Student: Which surface of the target, the protein-export chaperone SecB from Vibrionaceae, does this 75-residue minibinder cover?

Target: MNLQLVSTKVEKLNLTQSEPLDIEENDLSFKFGNAYSNESPDTFQVIFEMSLLLTEDSNAQNAQLDVEYVALFKASEEIDDDFKVSPFPQVNAPAIAYPFLRAFLGTFLLNAGYEPVMLPSVNFQALYKESK

Starting binder: SRVREYYEILLQLIQEMIQVGLPDDDTMAKFAQLLDEMVEAIEAAYRSPDDEEKQEELYSEIERLIEQLEKMLSS

Predicted starting complex, target first:
């Protein structure tokens, strides 16, 4: 079984001012999941959802950034139920796509006038083992 | 800035990878690993504005990573 990254897309991007919070670090909320299509039975998505509280350098303003980042993959074979519970969509694919999300976020924040925030490393294999 | 230029190159490498594709999962995983190393090096350089020696080491590392990534896309 081979996986090909076909595209990445930001499906949601909201940057809004939030009420000031006395927090030492940027807060991060992060999760991911998969989506499958009957119309394209050899493709699937990895969907990252994240929320960050950002503090601008040199002032007390806070901003909230919400991102939905979708990576579309094509498998070399049609996807069945055994594939869906395998490591391919839950470990291999998100491990490939996550550096792409990190790259987007760094570039976006720098261009938007914020300090780039480095997303933490994620052990997708460990998450997969825990979900069984 | 040089950090900004490296982020721009990073996004160009991503776009090229999507257009060209890679032959197998092991190659794709290696590409993603090198991208991740590049992002980490860029961020480390950004966070070290007053350490010229560290920045030059990180820039050299980033240049090597770019060469590796470009080679994978041209093969």
């Amino acid at each position: 079984m081979n996986l090909q990254l076909v595209s990445t897309k930001v499906e949601k991007l909201n940057l809004t001012q939030s009420e000031p919070l006395d927090i030492e670090e940027n807060d991060l909320s992060f999760k991911f999941g998969n989506a499958y299509s009957n119309e394209s039975p050899d493709t699937f998505q990895v969907i990252f959802e994240m929320s960050l509280l950002l503090t601008e350098d040199s002032n007390a303003q806070n901003a909230q950034l919400d991102v939905e980042y979708v990576a579309l993959f094509k498998a070399s074979e049609e996807i069945d139920d055994d594939f869906k519970v395998s490591p391919f969509p839950q470990v291999n694919a998100p491990a490939i796509a996550y550096p792409f999300l990190r790259a987007f976020l760094g570039t976006f924040l720098l261009n938007a006038g914020y300090e780039p925030v480095m997303l933490p490393s994620v052990n997708f294999q460990a998450l997969y083992k825990e979900s069984k | 800035s040089r950090v900004r230029e490296y982020y721009e190159i990073l996004l160009q490498l991503i776009q090229e990878m999507i257009q060209v594709g890679l032959p197998d999962d092991d190659t794709m995983a290696k590409f993603a690993q090198l991208l991740d190393e590049m992002v980490e090096a860029i961020e480390a350089a950004y966070r070290s504005p007053d350490d010229e020696e560290k920045q030059e080491e990180l820039y050299s590392e980033i240049e090597r990573l770019i060469e590796q990534l470009e080679k994978m896309l041209s093969s």

Tutor: Two binder helices cover a largely nonpolar helical face of SecB, from Ile96 through Phe100 to Asn111, along with the N-terminal strand around Leu5 and the loop around Pro116. All structures and binding changes here are computed, with nothing measured in a lab.

Student: Is I14M predicted to strengthen the binder's hold?

Tutor: Yes, greatly. In the binder's first helix, Ile14 touches only SecB's Phe100, while Met14 also reaches Ala103. Binder Ile18 gains target Leu5 and Phe100, though Met17 loses Phe100, and binder Met28 shifts from Leu5 to Leu3. The longer, flexible side chain probably fits this nonpolar patch better. This design becomes the parent.

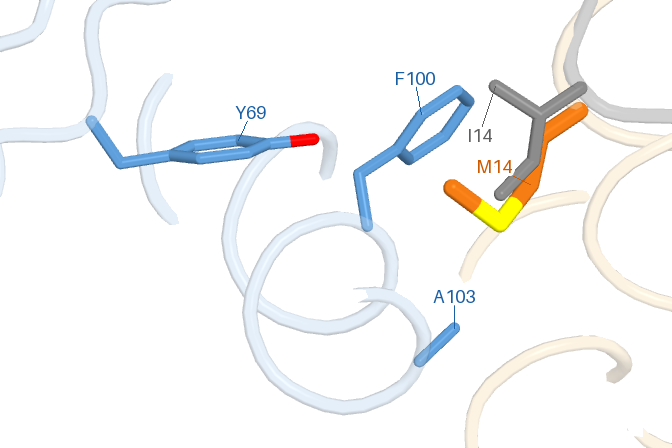
I14M beside SecB's Tyr69, Phe100 and Ala103, with the old side chain gray, the new one orange and target residues blue. Here and below, any dashes link polar atoms that lie close in one sampled model; the description keeps to bonds found in a majority of the models.

Student: Should we expect D36E to help or hurt?

Tutor: Neither, so the parent stays. At this second-helix position, both acids touch SecB's Pro99 and form a salt bridge with its Arg102. The pairing apparently tolerates an extra methylene.

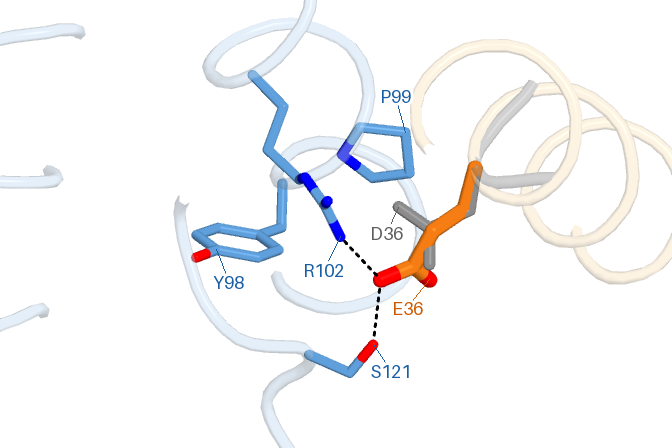
D36E with SecB's Pro99 and Arg102.

Student: Does R4K reduce predicted binding?

Tutor: No, it holds, and the parent is unchanged. Arg4, early in the first helix, hydrogen-bonds to SecB's Asn111 and Leu110 backbone. Lysine only rests against Leu110, so those bonds seem dispensable.

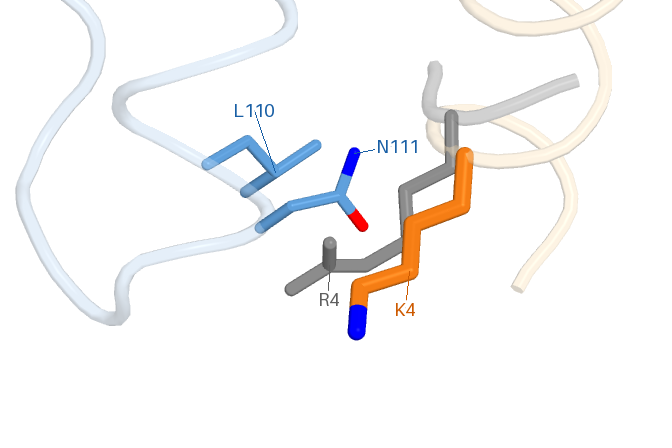
R4K with SecB's Leu110 and Asn111.

Student: How does D25I affect computed affinity?

Tutor: It rises. Asp25, at the start of the second helix, touches SecB's Asn2 and Leu3 and hydrogen-bonds to the Leu3 backbone. Isoleucine gives up that bond but adds target Phe88 and Asn92, and the backbones of binder residues 23 and 25 now bond to Asn2. A nonpolar side chain plausibly suits the space between Leu3 and Phe88 better than a charge. D25I joins the parent.

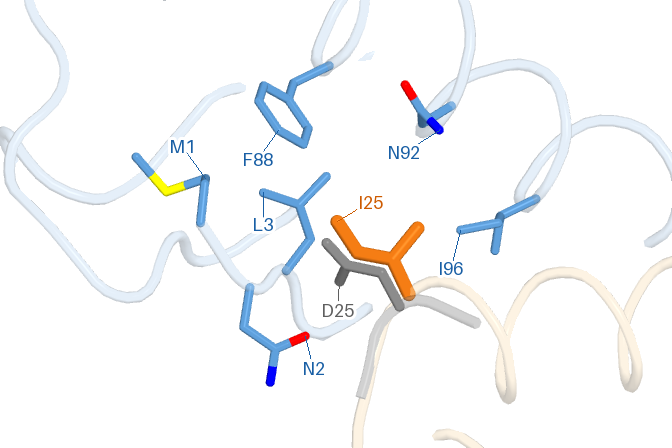
D25I among SecB's Asn2, Leu3, Phe88 and Asn92.

Student: What's the verdict on I25F?

Tutor: Unfavourable, with weaker predicted binding. Phenylalanine picks up SecB's Ile96 but stops packing against Phe88 and Asn2, and binder Ala32 loses target Pro99. Shape seems to matter here as well as hydrophobicity, so Ile25 stays.

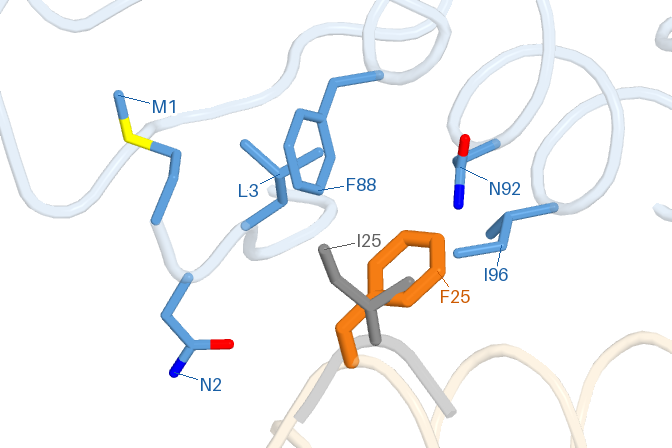
I25F with SecB's Leu3, Phe88, Asn92 and Ile96.

Student: Would R4E/L22Y lose grip in the model?

Tutor: Yes, it loosens, and both mutations are dropped. Glu4 keeps SecB's Leu110 but lacks the bond to Asn111. Tyr22, in the binder's loop, only grazes target Gln4, as leucine does, while binder Pro23 and Ile25 each lose a contact with Asn2. Lysine also lacks the Asn111 bond without penalty, so charge reversal or a disturbed loop seems a likelier cause.

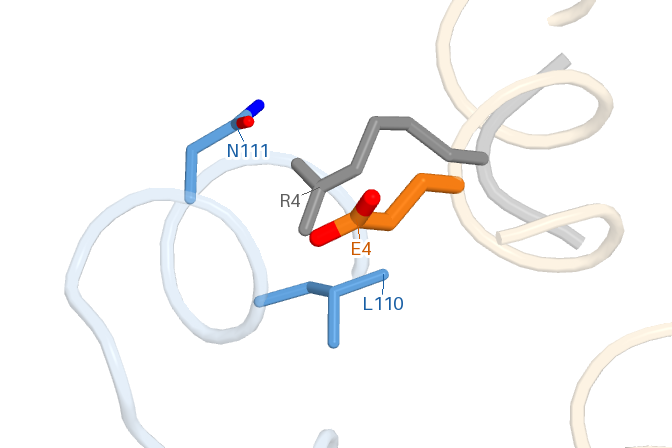
R4E with SecB's Leu110 and Asn111.

Student: Does L11A/A32L strengthen the modelled hold?

Tutor: No, it is far weaker, and the parent stands. Originally, binder Leu11 lies against SecB's Thr107, and Ala32 against Ile96 and Pro99. The mutant cannot be placed reliably, so there are no new contacts to compare. Trimming one side chain could leave a gap, and enlarging the other could cause crowding.

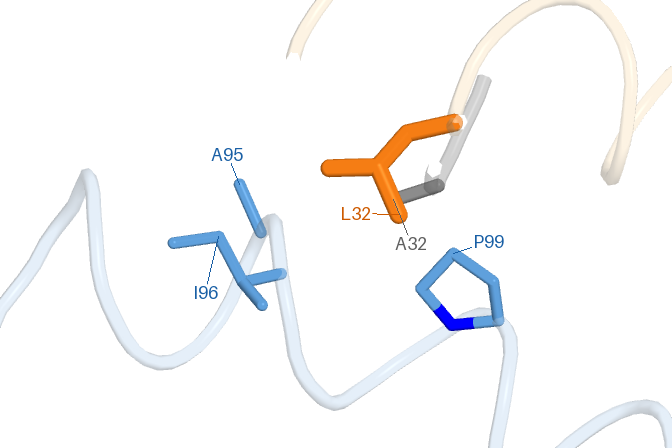
A32L with SecB's Ala95, Ile96 and Pro99.

Student: Does Y7M/D24E help or hurt?

Tutor: It hurts predicted binding and is set aside. In the first helix, Met7 touches the same SecB residues as tyrosine: Gly106, Thr107 and Leu110. Either acid at loop position 24 merely brushes target Asn2. A flat ring might cover the glycine better, but the contacts don't explain the loss.

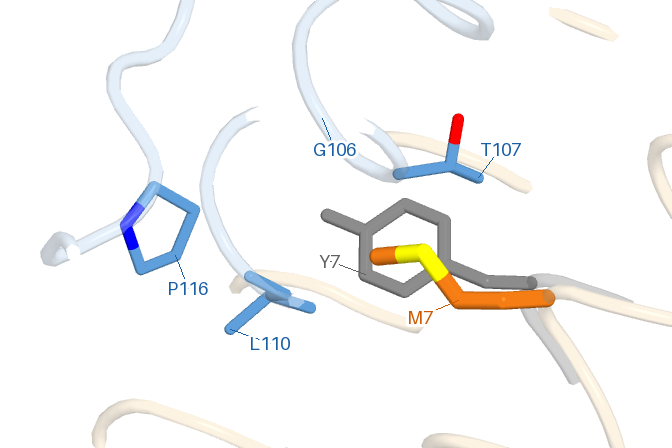
Y7M with SecB's Gly106, Thr107 and Leu110.

Student: Is Y7F/M17L expected to reduce binding?

Tutor: Yes, sharply, so neither is kept. Phe7 retains the tyrosine's partners, while binder residue 17 switches from SecB's Leu5 to Phe100. Branched leucine may lack methionine's reach to the strand, though this pair alone cannot assign the blame.

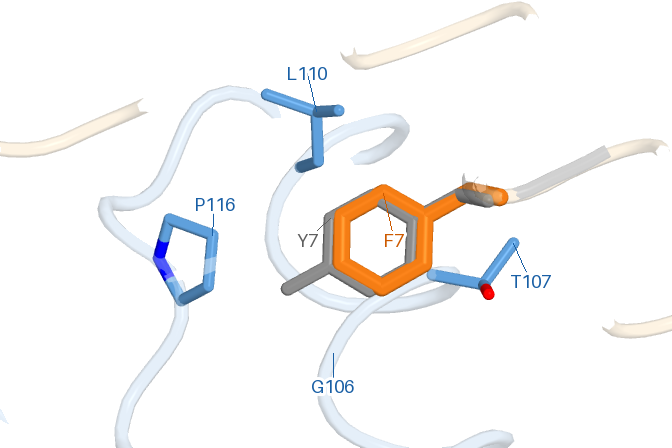
Y7F with SecB's Gly106, Thr107 and Leu110.

Student: What happens to predicted affinity with M14V/I18T?

Tutor: It falls, leaving the parent in place. Val14 keeps SecB's Phe100 but loses Ala103. Binder Ile18 spans target Leu5, Val6, Ser7 and Phe100, whereas threonine touches only Leu5. Binder Met17 and Phe31 gain Phe100, but that apparently cannot offset two smaller side chains, one of them polar.

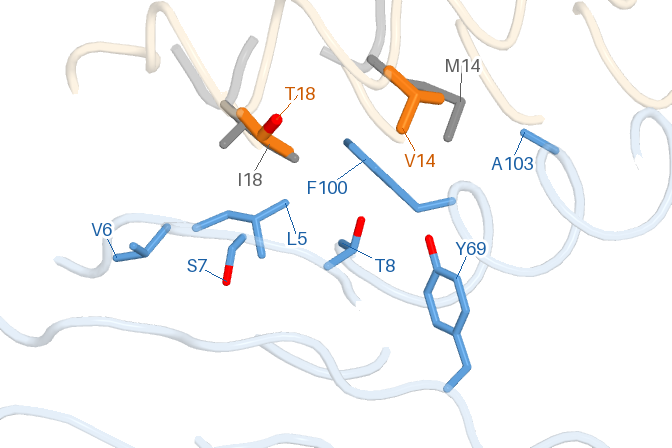
M14V/I18T with SecB's Leu5, Val6, Ser7, Phe100 and Ala103.

Student: And the verdict on A32Y/D36F?

Tutor: Very unfavourable in the prediction, which gives no trustworthy arrangement of the complex. The parent's Ala32 and Asp36 both sit against SecB's Pro99. Two aromatic rings may not fit there, and phenylalanine cannot form the salt bridge with target Arg102. Both mutations are discarded.

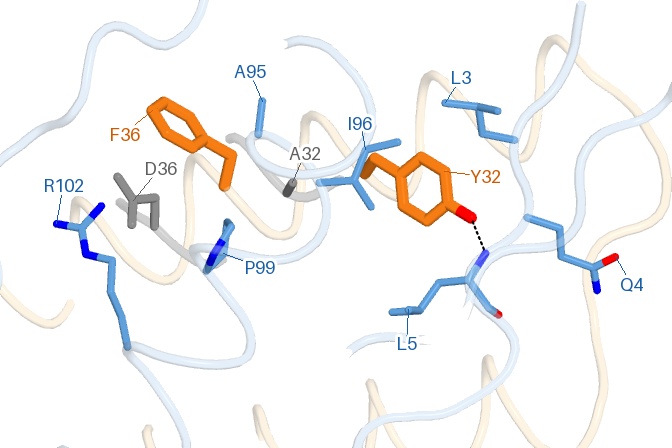
A32Y/D36F with SecB's Ile96, Pro99 and Arg102.

Student: Would R47F loosen the computed grip?

Tutor: No, it stays about the same. Arg47, ending the second helix, hydrogen-bonds to the backbone of SecB's Pro116. Phenylalanine instead lies against Glu115, Pro116 and Met118, and binder Glu43 gains a salt bridge with target Arg102. It looks like an even trade, and the parent keeps arginine.

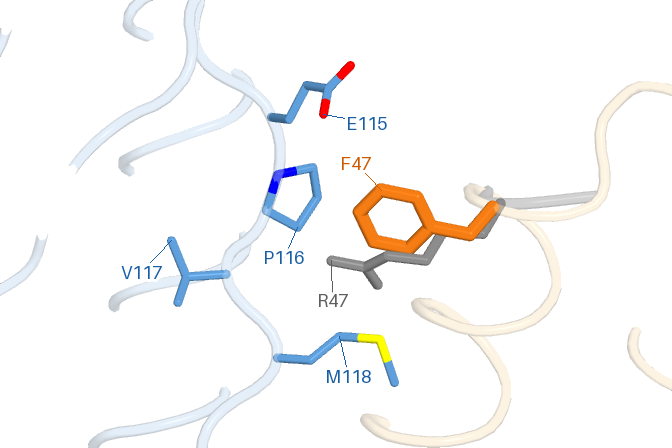
R47F with SecB's Glu115, Pro116 and Met118.

Student: Is M28Q/A29L predicted to strengthen the hold?

Tutor: Yes. In the second helix, Met28 packs against SecB's Leu3, Gln4 and Ile96. Glutamine keeps the last two and hydrogen-bonds to the backbone of Leu3 and Leu5; an amide can both donate and accept bonds along a strand edge. Binder Ala29 hardly reaches Ile96, while leucine covers it and target Ala95. Either mutation could supply the gain, and both enter the parent.

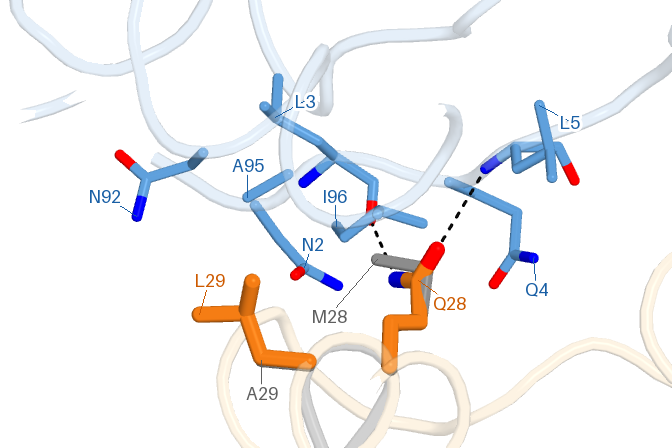
M28Q/A29L with SecB's Leu3, Gln4, Leu5, Ala95 and Ile96.

Student: Does Y7F by itself help or hurt?

Tutor: Neither, by prediction, so Tyr7 remains. Both rings cover SecB's Gly106, Thr107 and Leu110, suggesting the hydroxyl adds little. That points to M17L in the earlier Y7F/M17L loss, although the parent has changed since.

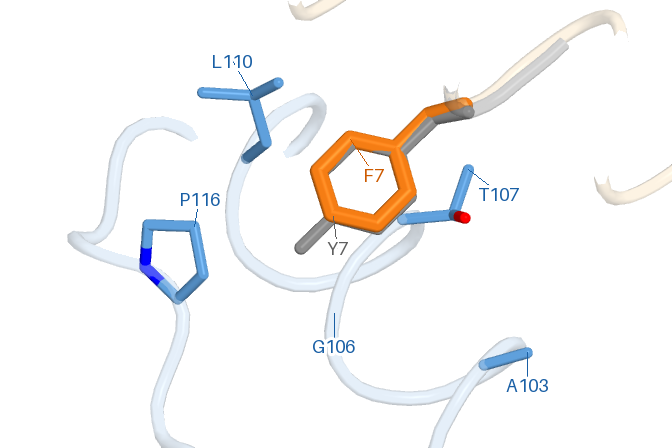
Y7F with SecB's Ala103, Gly106, Thr107 and Leu110.

Student: Does L22M/L29F reduce modelled binding?

Tutor: Yes, and neither mutation is adopted. Met22 preserves the loop's backbone bond to SecB's Gln4. Phe29 keeps target Ala95 but loses Ile96, and binder Met17 loses Leu5. The ring may fit less well than leucine, but its effect isn't isolated.

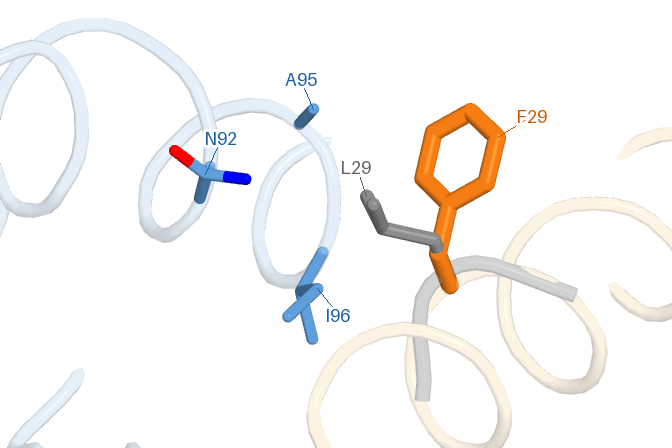
L29F with SecB's Asn92, Ala95 and Ile96.

Student: How does R4K affect expected affinity in this parent?

Tutor: Not discernibly, so arginine stays. Arg4 touches SecB's Leu110 and bonds to Asn111, while lysine only skims both. Again, these contacts seem to contribute little.

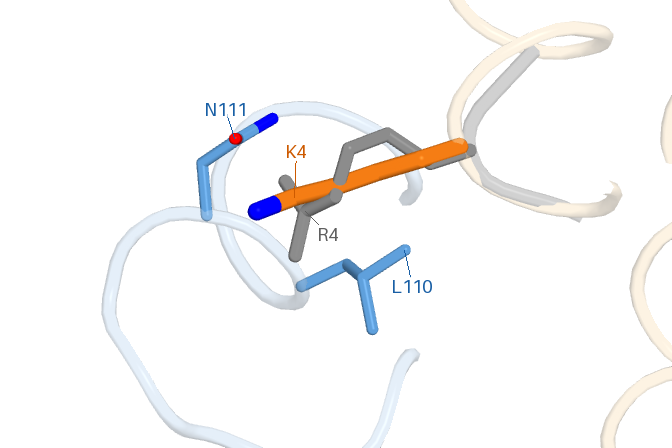
R4K beside SecB's Leu110 and Asn111.

Student: What's the verdict on P23T?

Tutor: Neutral, with predicted binding and the parent unchanged. Pro23 bonds through its backbone to SecB's Asn2. Threonine packs against Asn2 and makes a backbone-to-backbone bond with Leu3, but binder Leu22 and Ile25 lose their bonds to target Gln4 and Asn2. The loop seems to exchange one workable arrangement for another.

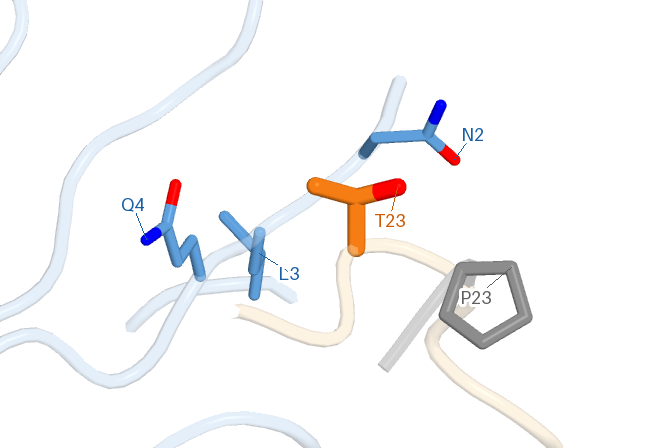
P23T with SecB's Asn2, Leu3 and Gln4.

Student: Would A32L alone lose grip?

Tutor: Yes, the predicted grip is far looser, so alanine stays. Leucine keeps SecB's Ile96 and Pro99 and even adds Phe100. However, binder Met17 loses target Leu5, Ile18 loses Ser7, and Gln28 loses Gln4. The extra bulk probably wedges the binder away from the strand, consistent with the large losses in both double mutants that enlarge position 32.

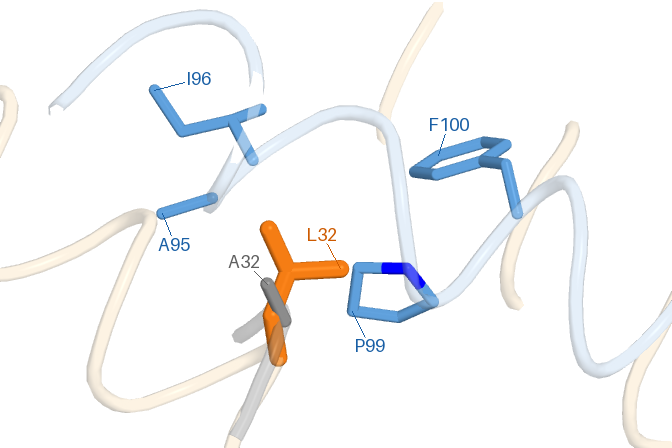
A32L with SecB's Ala95, Ile96, Pro99 and Phe100.

Student: Which design is best overall?

Tutor: The one carrying I14M/D25I/M28Q/A29L. Its interface is confidently modelled, and its predicted binding is far better than the starting binder's.

Final binder: SRVREYYEILLQLMQEMIQVGLPDIDTQLKFAQLLDEMVEAIEAAYRSPDDEEKQEELYSEIERLIEQLEKMLSS

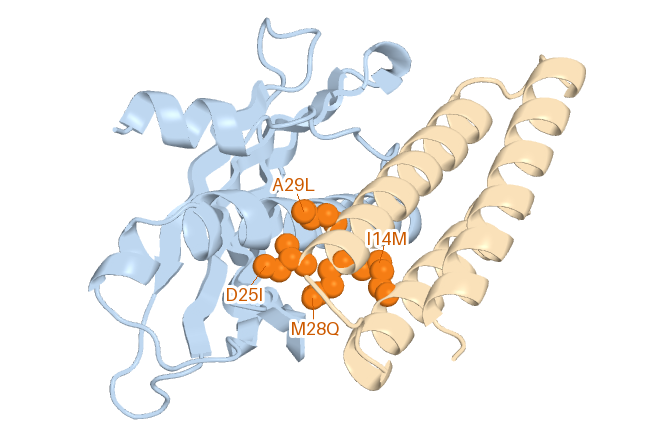
The whole final complex, with SecB pale blue, the binder pale orange and side chains that differ from the start as orange spheres.

Student: So what does SecB want from a binder?

Tutor: The predictions favor well-fitted nonpolar side chains around SecB's Phe100 and N-terminal strand: methionine at binder position 14 and, on evidence from paired mutations, Met17 and Ile18. They favor isoleucine at 25, toward target Leu3 and Phe88, and the combination of Gln28 bonding to the strand's backbone with Leu29 covering Ala95 and Ile96. Either tyrosine or phenylalanine serves at binder position 7, and either acid at 36, opposite target Arg102. Positions 4, 23 and 47 tolerate some change without gaining from it.

Above all, the predictions favor keeping binder position 32 small. They also disfavor phenylalanine at 25 and, less certainly, phenylalanine at 29, leucine at 17 and shrinking 14 and 18 together. An added contact seems worth little if it costs the binder its fit along the strand.